Nanobody edits against a fibronectin type-III domain of cardiac myosin-binding protein C

This site on human cardiac myosin-binding protein C poses a problem of mixed chemistry. Acidic loops and exposed backbone lie beside a tyrosine, prolines and small aliphatic side chains, so a binder has to cover nonpolar surface without stranding the polar groups next to it. All structures and binding outcomes described here were computed, and none was measured.

Target: EPTHLAVEDVSDTTVSLKWRPPERVGAGGLDGYSVEYCPEGCSEWVAALQGLTEHTSILVKDLPTGARLLFRVRAHNMAGPGAPVTTTEPVTVQEI

Starting nanobody: EVQLVESGGGLVQAGGSLRLSCVASGIIISTRVLAWYRQPPGNERDWVATIGRTSTYYADSVKGRFTVSRDNAKNTLYLQMNSLEPEDTATYYCWDFNNRIWGQGTLVTVSS

Numbering runs sequentially along each chain, with no antibody scheme. Edits are always in the binder, and target residues are identified as such.

Predicted binding strength for the V33I variant was lower than for the running best, then the starting design. In CDR1, valine and isoleucine both rested against target E44 and V46, while binder R100 lost touch with target L63. The extra carbon reached nothing new, but the contacts did not clearly explain the decline.

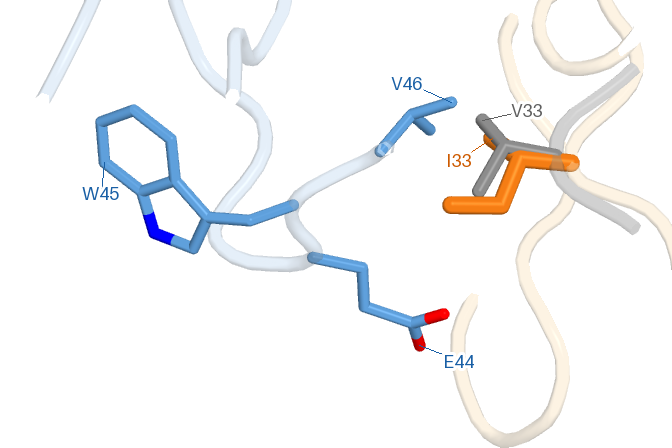
V33I beside target E44, W45 and V46, with the old side chain gray, the new one orange and target residues blue. Dashes in these pictures mark polar contacts in a single prediction; the description keeps to bonds found in a majority of the models.

F97M rendered the binder less potent in the prediction. This CDR3 phenylalanine lay against target Y37 and P39, with a backbone hydrogen bond to the former. Methionine kept these and added target C38 and V46. Elsewhere, binder R53 formed a salt bridge with target E44, W95 reached target Y37, and R100 left target L63. A flat, rigid ring may suit this patch better than a flexible chain.

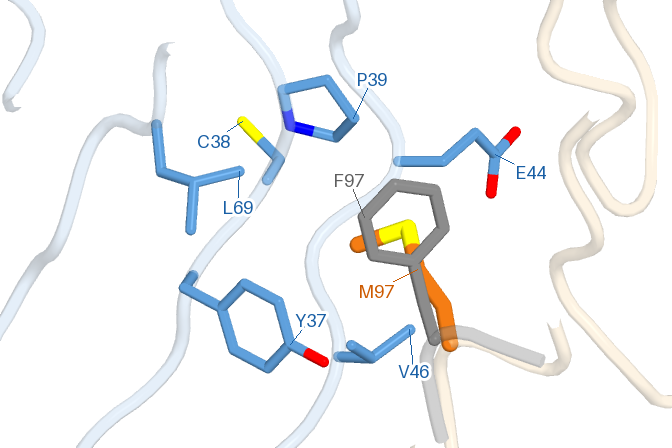
F97M among target Y37, C38, P39, V46 and L69.

After R53E, the computed affinity was about the same, and the edit was not kept. The CDR2 arginine had only grazed target E44, whereas glutamate made a backbone hydrogen bond to it. Tolerance of a charge reversal suggested that this side chain mattered little.

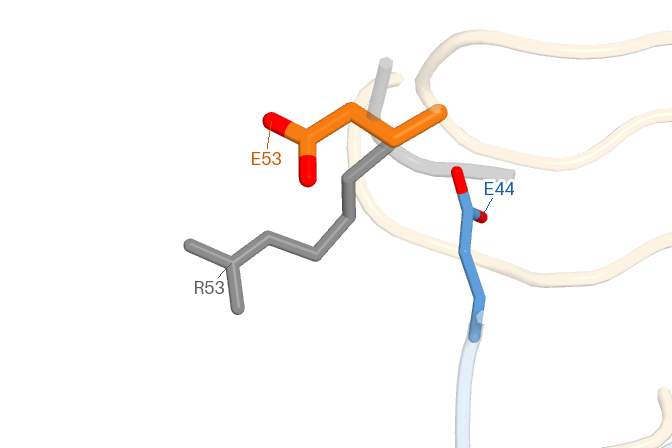
R53E next to target E44.

With T54I/N98R in place, the binder was predicted to underperform the running best. T54 in CDR2 had hydrogen-bonded to target E44, and N98 in CDR3 had leaned on target V46. The variant could not be placed reliably. Losing the hydroxyl or putting a long cation beside valine could each have been responsible.

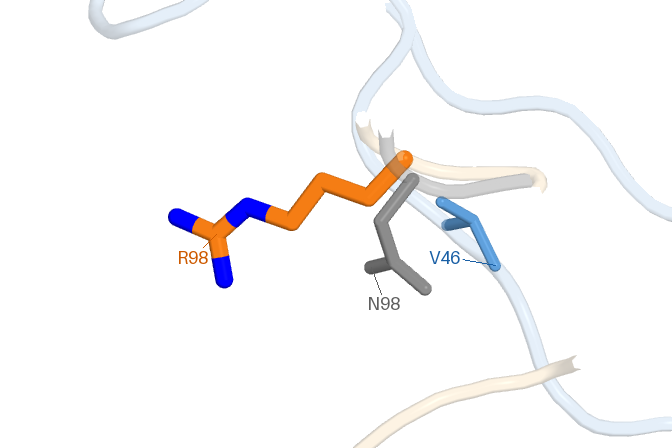
N98R next to target V46.

The binder was next changed by R100L, and severe impairment was predicted. This CDR3 arginine had lain against target Y37, D62 and L63 while hydrogen-bonding to the backbone of target A48 and K61. Leucine gave no dependable binding geometry, plausibly because its side chain cannot donate hydrogen bonds to backbone carbonyls.

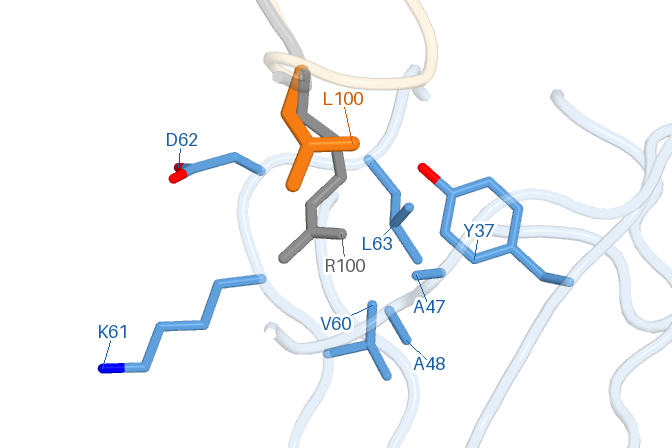
R100L among target Y37, A48, K61, D62 and L63.

Modelled binding strength for the R32D variant was higher, making it the running best. Neither residue at this CDR1 position touched the target consistently, so the contacts left the gain unexplained. Binder R100 again lost target L63, which made that loss a poor explanation for the earlier declines.

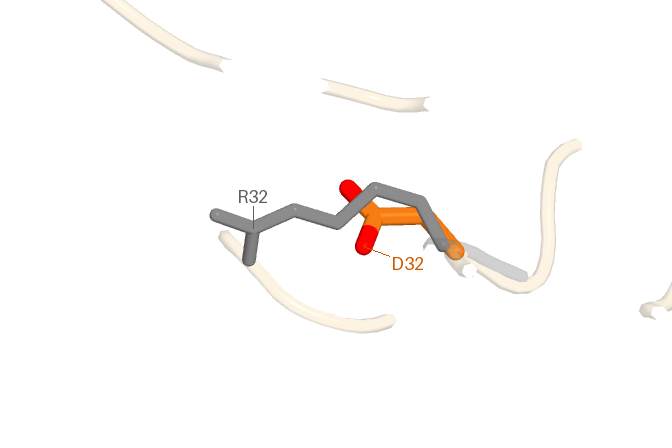
R32D, with no target residue near enough to be drawn.

G52R/Y57R rendered the binder far less potent in the prediction. In CDR2, G52 had skimmed target E44 and Y57 had covered target G41 and C42. No trustworthy complex emerged with the arginines. Although this target loop is acidic, their bulk or the loss of the ring may have outweighed any attraction.

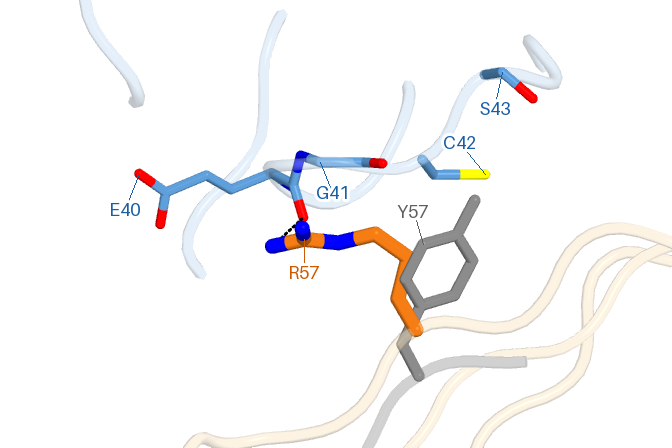
Y57R beside target E40, G41, C42 and S43.

After R100W, the expected affinity was far lower. Arginine's contact with target D62 and its bonds to the backbone of target A48 and K61 gave way to an uncertain placement. A rigid indole probably could not reproduce the reach and hydrogen bonding of a guanidinium group.

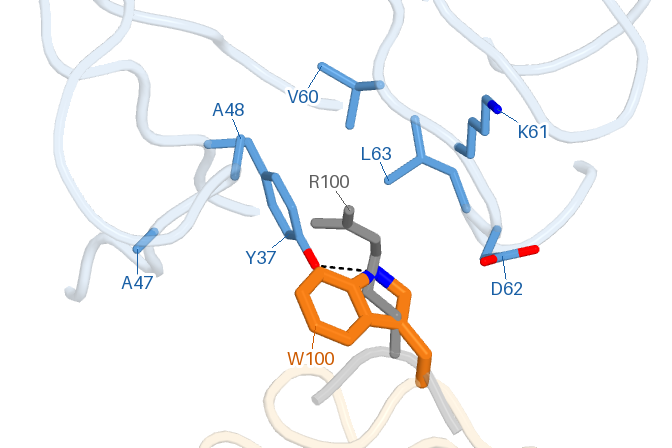
R100W among target Y37, A48, K61 and D62.

With G52K/R100L in place, the binder was predicted to fall far short of the running best. The edits put a long chain where glycine had brushed target E44 and removed the arginine that bonded to the target backbone. The binding geometry was unresolved. R100L had been very costly alone, so little could be learned about the lysine.

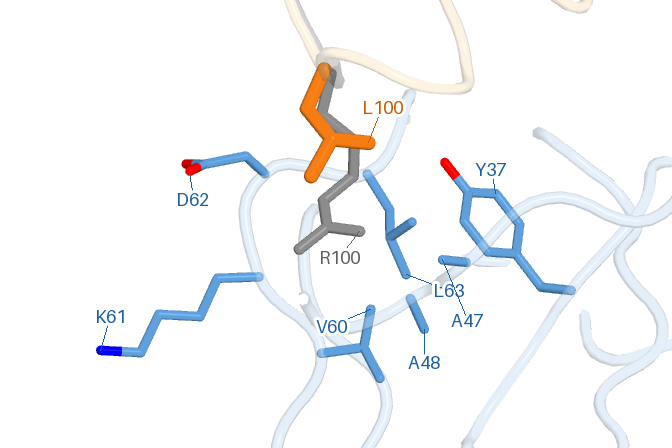
R100L, with the variant laid onto the earlier design's pose, near target A48, K61 and D62.

Changing the binder by R53M/R100K brought a large predicted impairment. Methionine retained the backbone hydrogen bond from position 53 to target E44. Lysine touched target Y37 and D62 and bonded to the backbone of target K61, but no longer to target A48. Positive charge alone seemed unable to replace arginine's bridge, though R53M may have contributed.

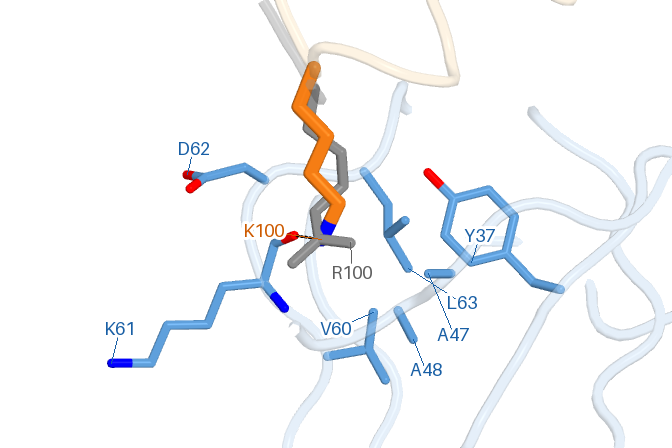
R100K among target Y37, A48, K61 and D62.

Computed binding strength for the R53E/F97W variant exceeded that of the running best, and both edits were carried forward. Position 53 kept its backbone bond to target E44. Tryptophan preserved phenylalanine's contacts and extended to target P64 and L69, while binder R100 regained target L63. Since R53E had been neutral earlier, the broader ring was the likelier cause, although it was not tested alone.

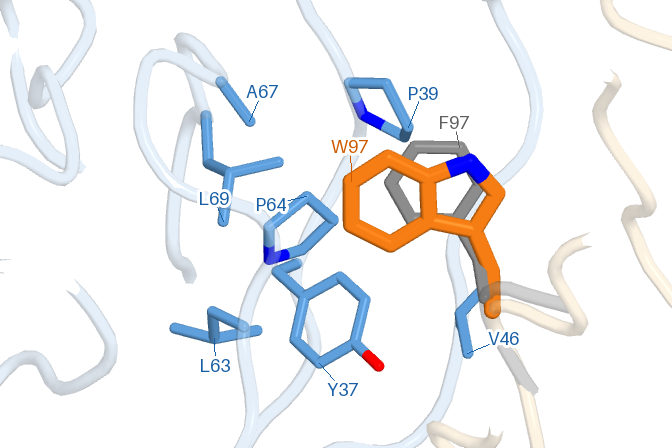
F97W among target Y37, P39, P64, A67 and L69.

S55F/R100K rendered the binder less potent in the model. The CDR2 serine had hardly met target E44, whereas phenylalanine lay against both it and target C42. Nearby, binder T54 gained a hydrogen bond to target E44, E53 approached that like charge, and Y57 shifted from target C42 to E40. Lysine gave up arginine's hydrogen bonds to target Y37 and A48 and its contacts with target D62 and L63, probably outweighing any benefit in CDR2.

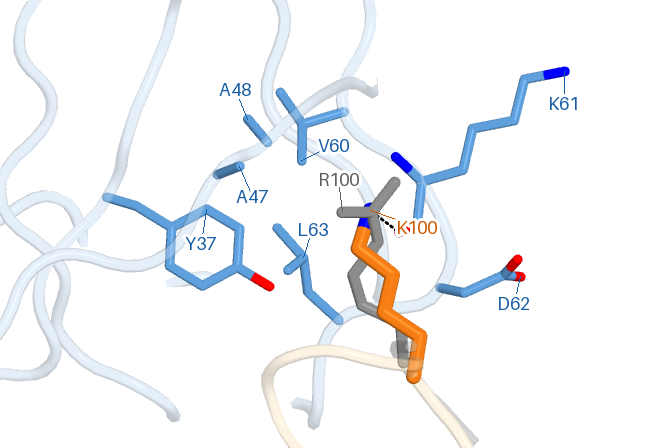
R100K beside target Y37, A48, K61, D62 and L63.

After W97V, the predicted affinity was much lower. Valine held the backbone bond and contact with target Y37 and touched target V46, but lost target P39, P64 and L69. New contacts elsewhere, including binder Y37 with target A67 and binder E44 with target Q94, did not compensate. Valine appeared too small to cover this nonpolar patch.

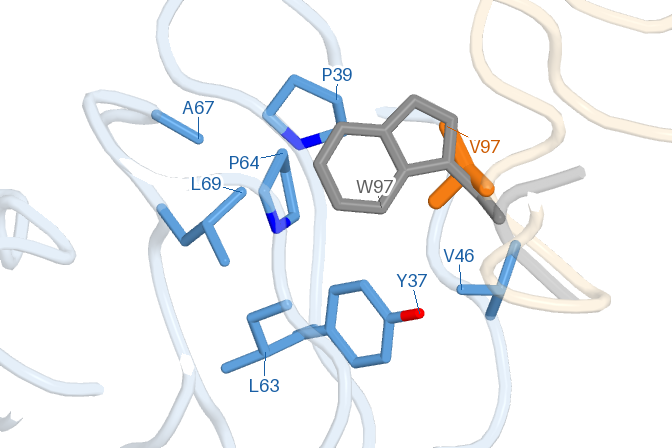
W97V among target Y37, P39, V46, P64 and L69.

With W97Y/R100Y in place, the binder was expected to underperform the running best by a wide margin. The edits shrank the ring over target P39, P64 and L69 and removed the arginine linking target Y37, A48 and K61. No reliable complex was found, so tyrosine at 97 could not be judged separately.

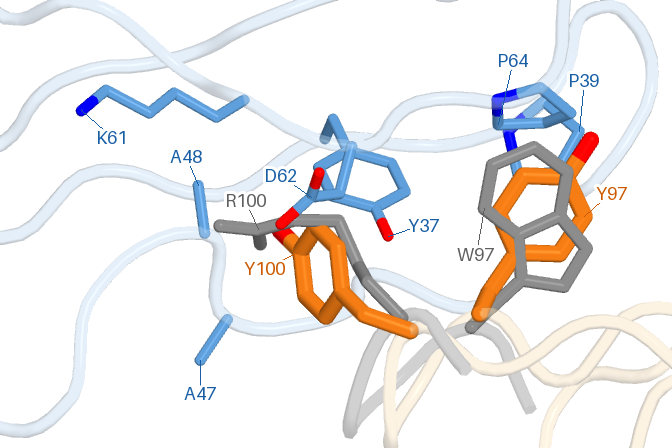
W97Y/R100Y near target Y37, P39, A48, K61, D62 and P64.

The binder was changed by G52A/Y57I, and the predicted enhancement made this the running best. Alanine settled against target E44, which glycine had only skimmed. Isoleucine kept target G41 but gave up tyrosine's contact with target C42 and hydrogen bonds to target S43, and binder E53 drew near the like charge of target E44. A methyl may have filled a small gap, but the contacts did not readily explain the gain and neither edit was isolated.

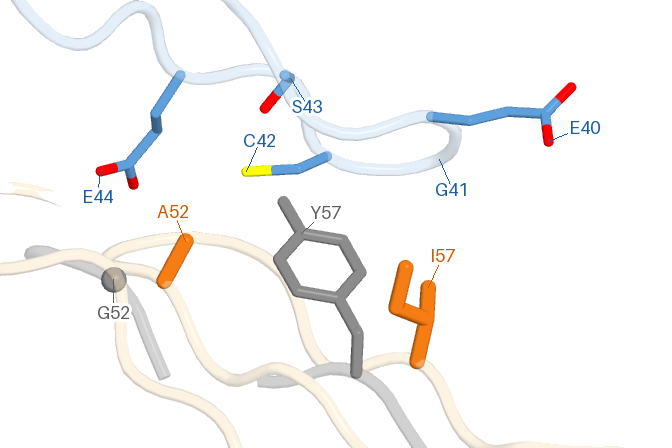
G52A/Y57I along target E40, G41, C42, S43 and E44.

Modelled binding strength for the W97E/R100Y variant was far below the running best. Tryptophan had spanned target Y37, P39, P64, A67 and L69, and arginine had supplied the neighbouring hydrogen bonds. Their replacements yielded no credible placement. A carboxylate is chemically ill suited to that nonpolar patch, but its effect was confounded with the loss of arginine.

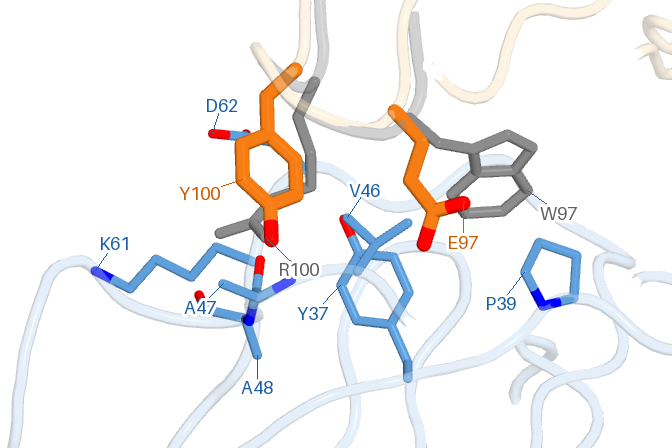
W97E/R100Y, with the variant laid onto the earlier design's pose, near target Y37, P39, A48, K61 and D62.

V33I/A52G rendered the binder neither more nor less potent in the prediction, and was not kept. Isoleucine added target E44 to valine's contacts with target C42 and V46, while glycine drew back from that glutamate. Binder S55 gained hydrogen bonds to target E44 and the backbone of target C42. Since V33I had been unfavourable alone, the smaller residue at 52 may have made room for it.

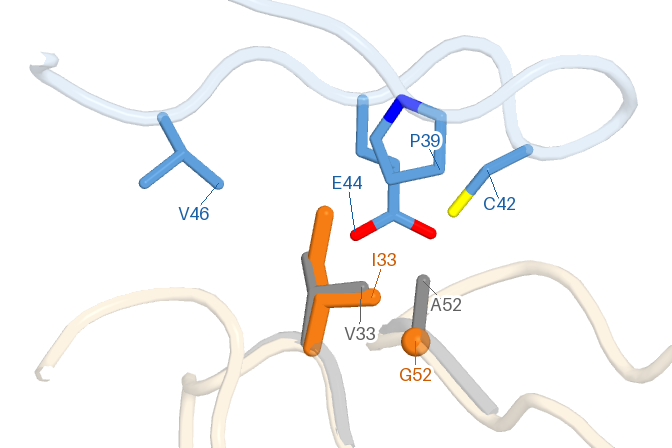
V33I/A52G near target P39, C42, E44 and V46.

After A52K/S55H, the computed affinity was far lower. Lysine touched target E44, as alanine had, without forming a salt bridge. Histidine made no lasting contact where serine had brushed target C42 and S43. Binder R100 came to rest against target Y37, but E53 and T54 both lost their backbone hydrogen bonds to target E44, suggesting that added bulk had displaced CDR2.

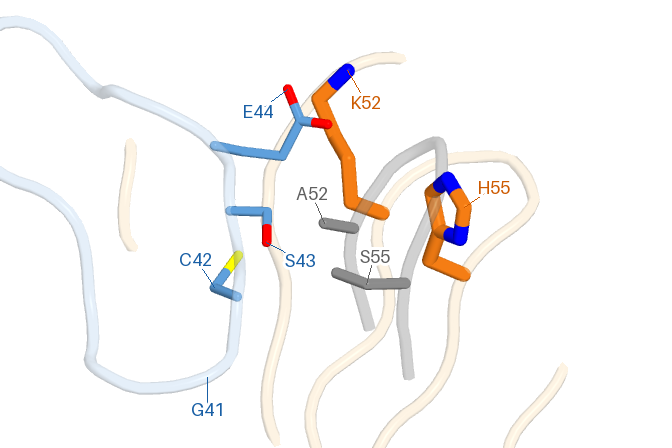
A52K/S55H beside target G41, C42, S43 and E44.

With R100Y in place, the binder was predicted to trail the running best badly. Arginine had hydrogen-bonded to target Y37 and the backbone of target A48 and K61, beside target D62. Tyrosine left the complex undefined, presumably because a neutral phenol could not bridge those groups. This edit alone could therefore have accounted for the earlier pairs containing it.

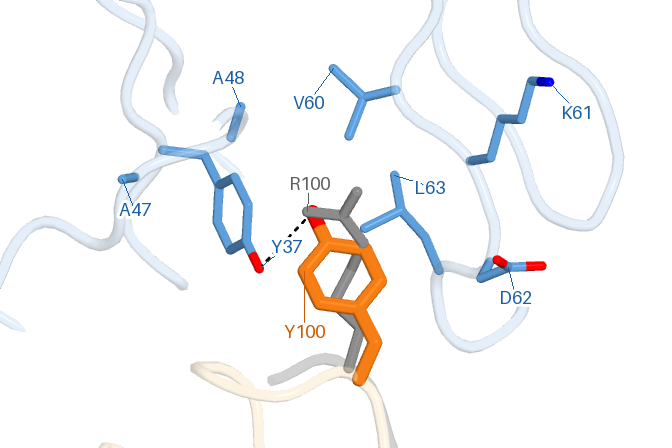
R100Y among target Y37, A48, K61 and D62.

The best design overall carried R32D/G52A/R53E/Y57I/F97W. It was predicted to bind far better than the start, with a confidently modelled interface.

Final nanobody: EVQLVESGGGLVQAGGSLRLSCVASGIIISTDVLAWYRQPPGNERDWVATIAETSTIYADSVKGRFTVSRDNAKNTLYLQMNSLEPEDTATYYCWDWNNRIWGQGTLVTVSS

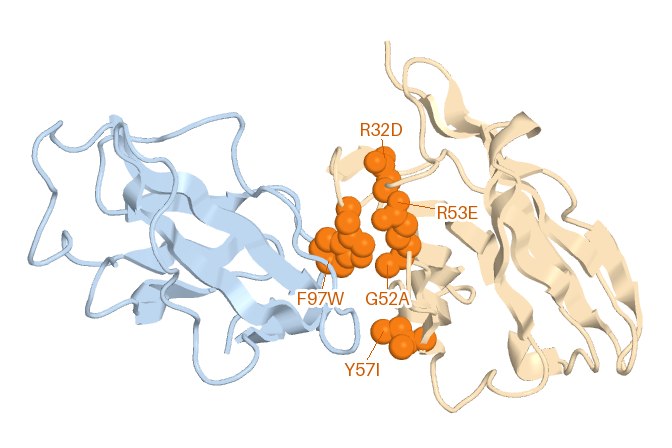
The whole final complex, with the target pale blue, the binder pale orange and side chains that differ from the start as orange spheres.

For this target, the predictions favoured an interface carried by CDR3. Position 100 called for arginine, bridging the backbone of target A48 and K61 beside target Y37 and D62; every variant with leucine, lysine, tryptophan or tyrosine there lost ground. Position 97 favoured a broad aromatic side chain, with tryptophan covering target Y37, P39, P64, A67 and L69, while methionine and valine fared poorly. Binder Y37, W95 and W102 also met target P64, but were never varied.

Along the target's acidic loop, the predictions favoured alanine or glycine at 52, valine at 33 unless accompanied by other changes, and intact backbone hydrogen bonds from 53 and 54 to target E44. The best design also had isoleucine at 57, as part of a pair, and aspartate at 32, for reasons the contacts did not show. Long cations at 52 appeared only in much weaker predicted binders, always with another edit, and nothing here supported adding positive charge merely because the loop is acidic.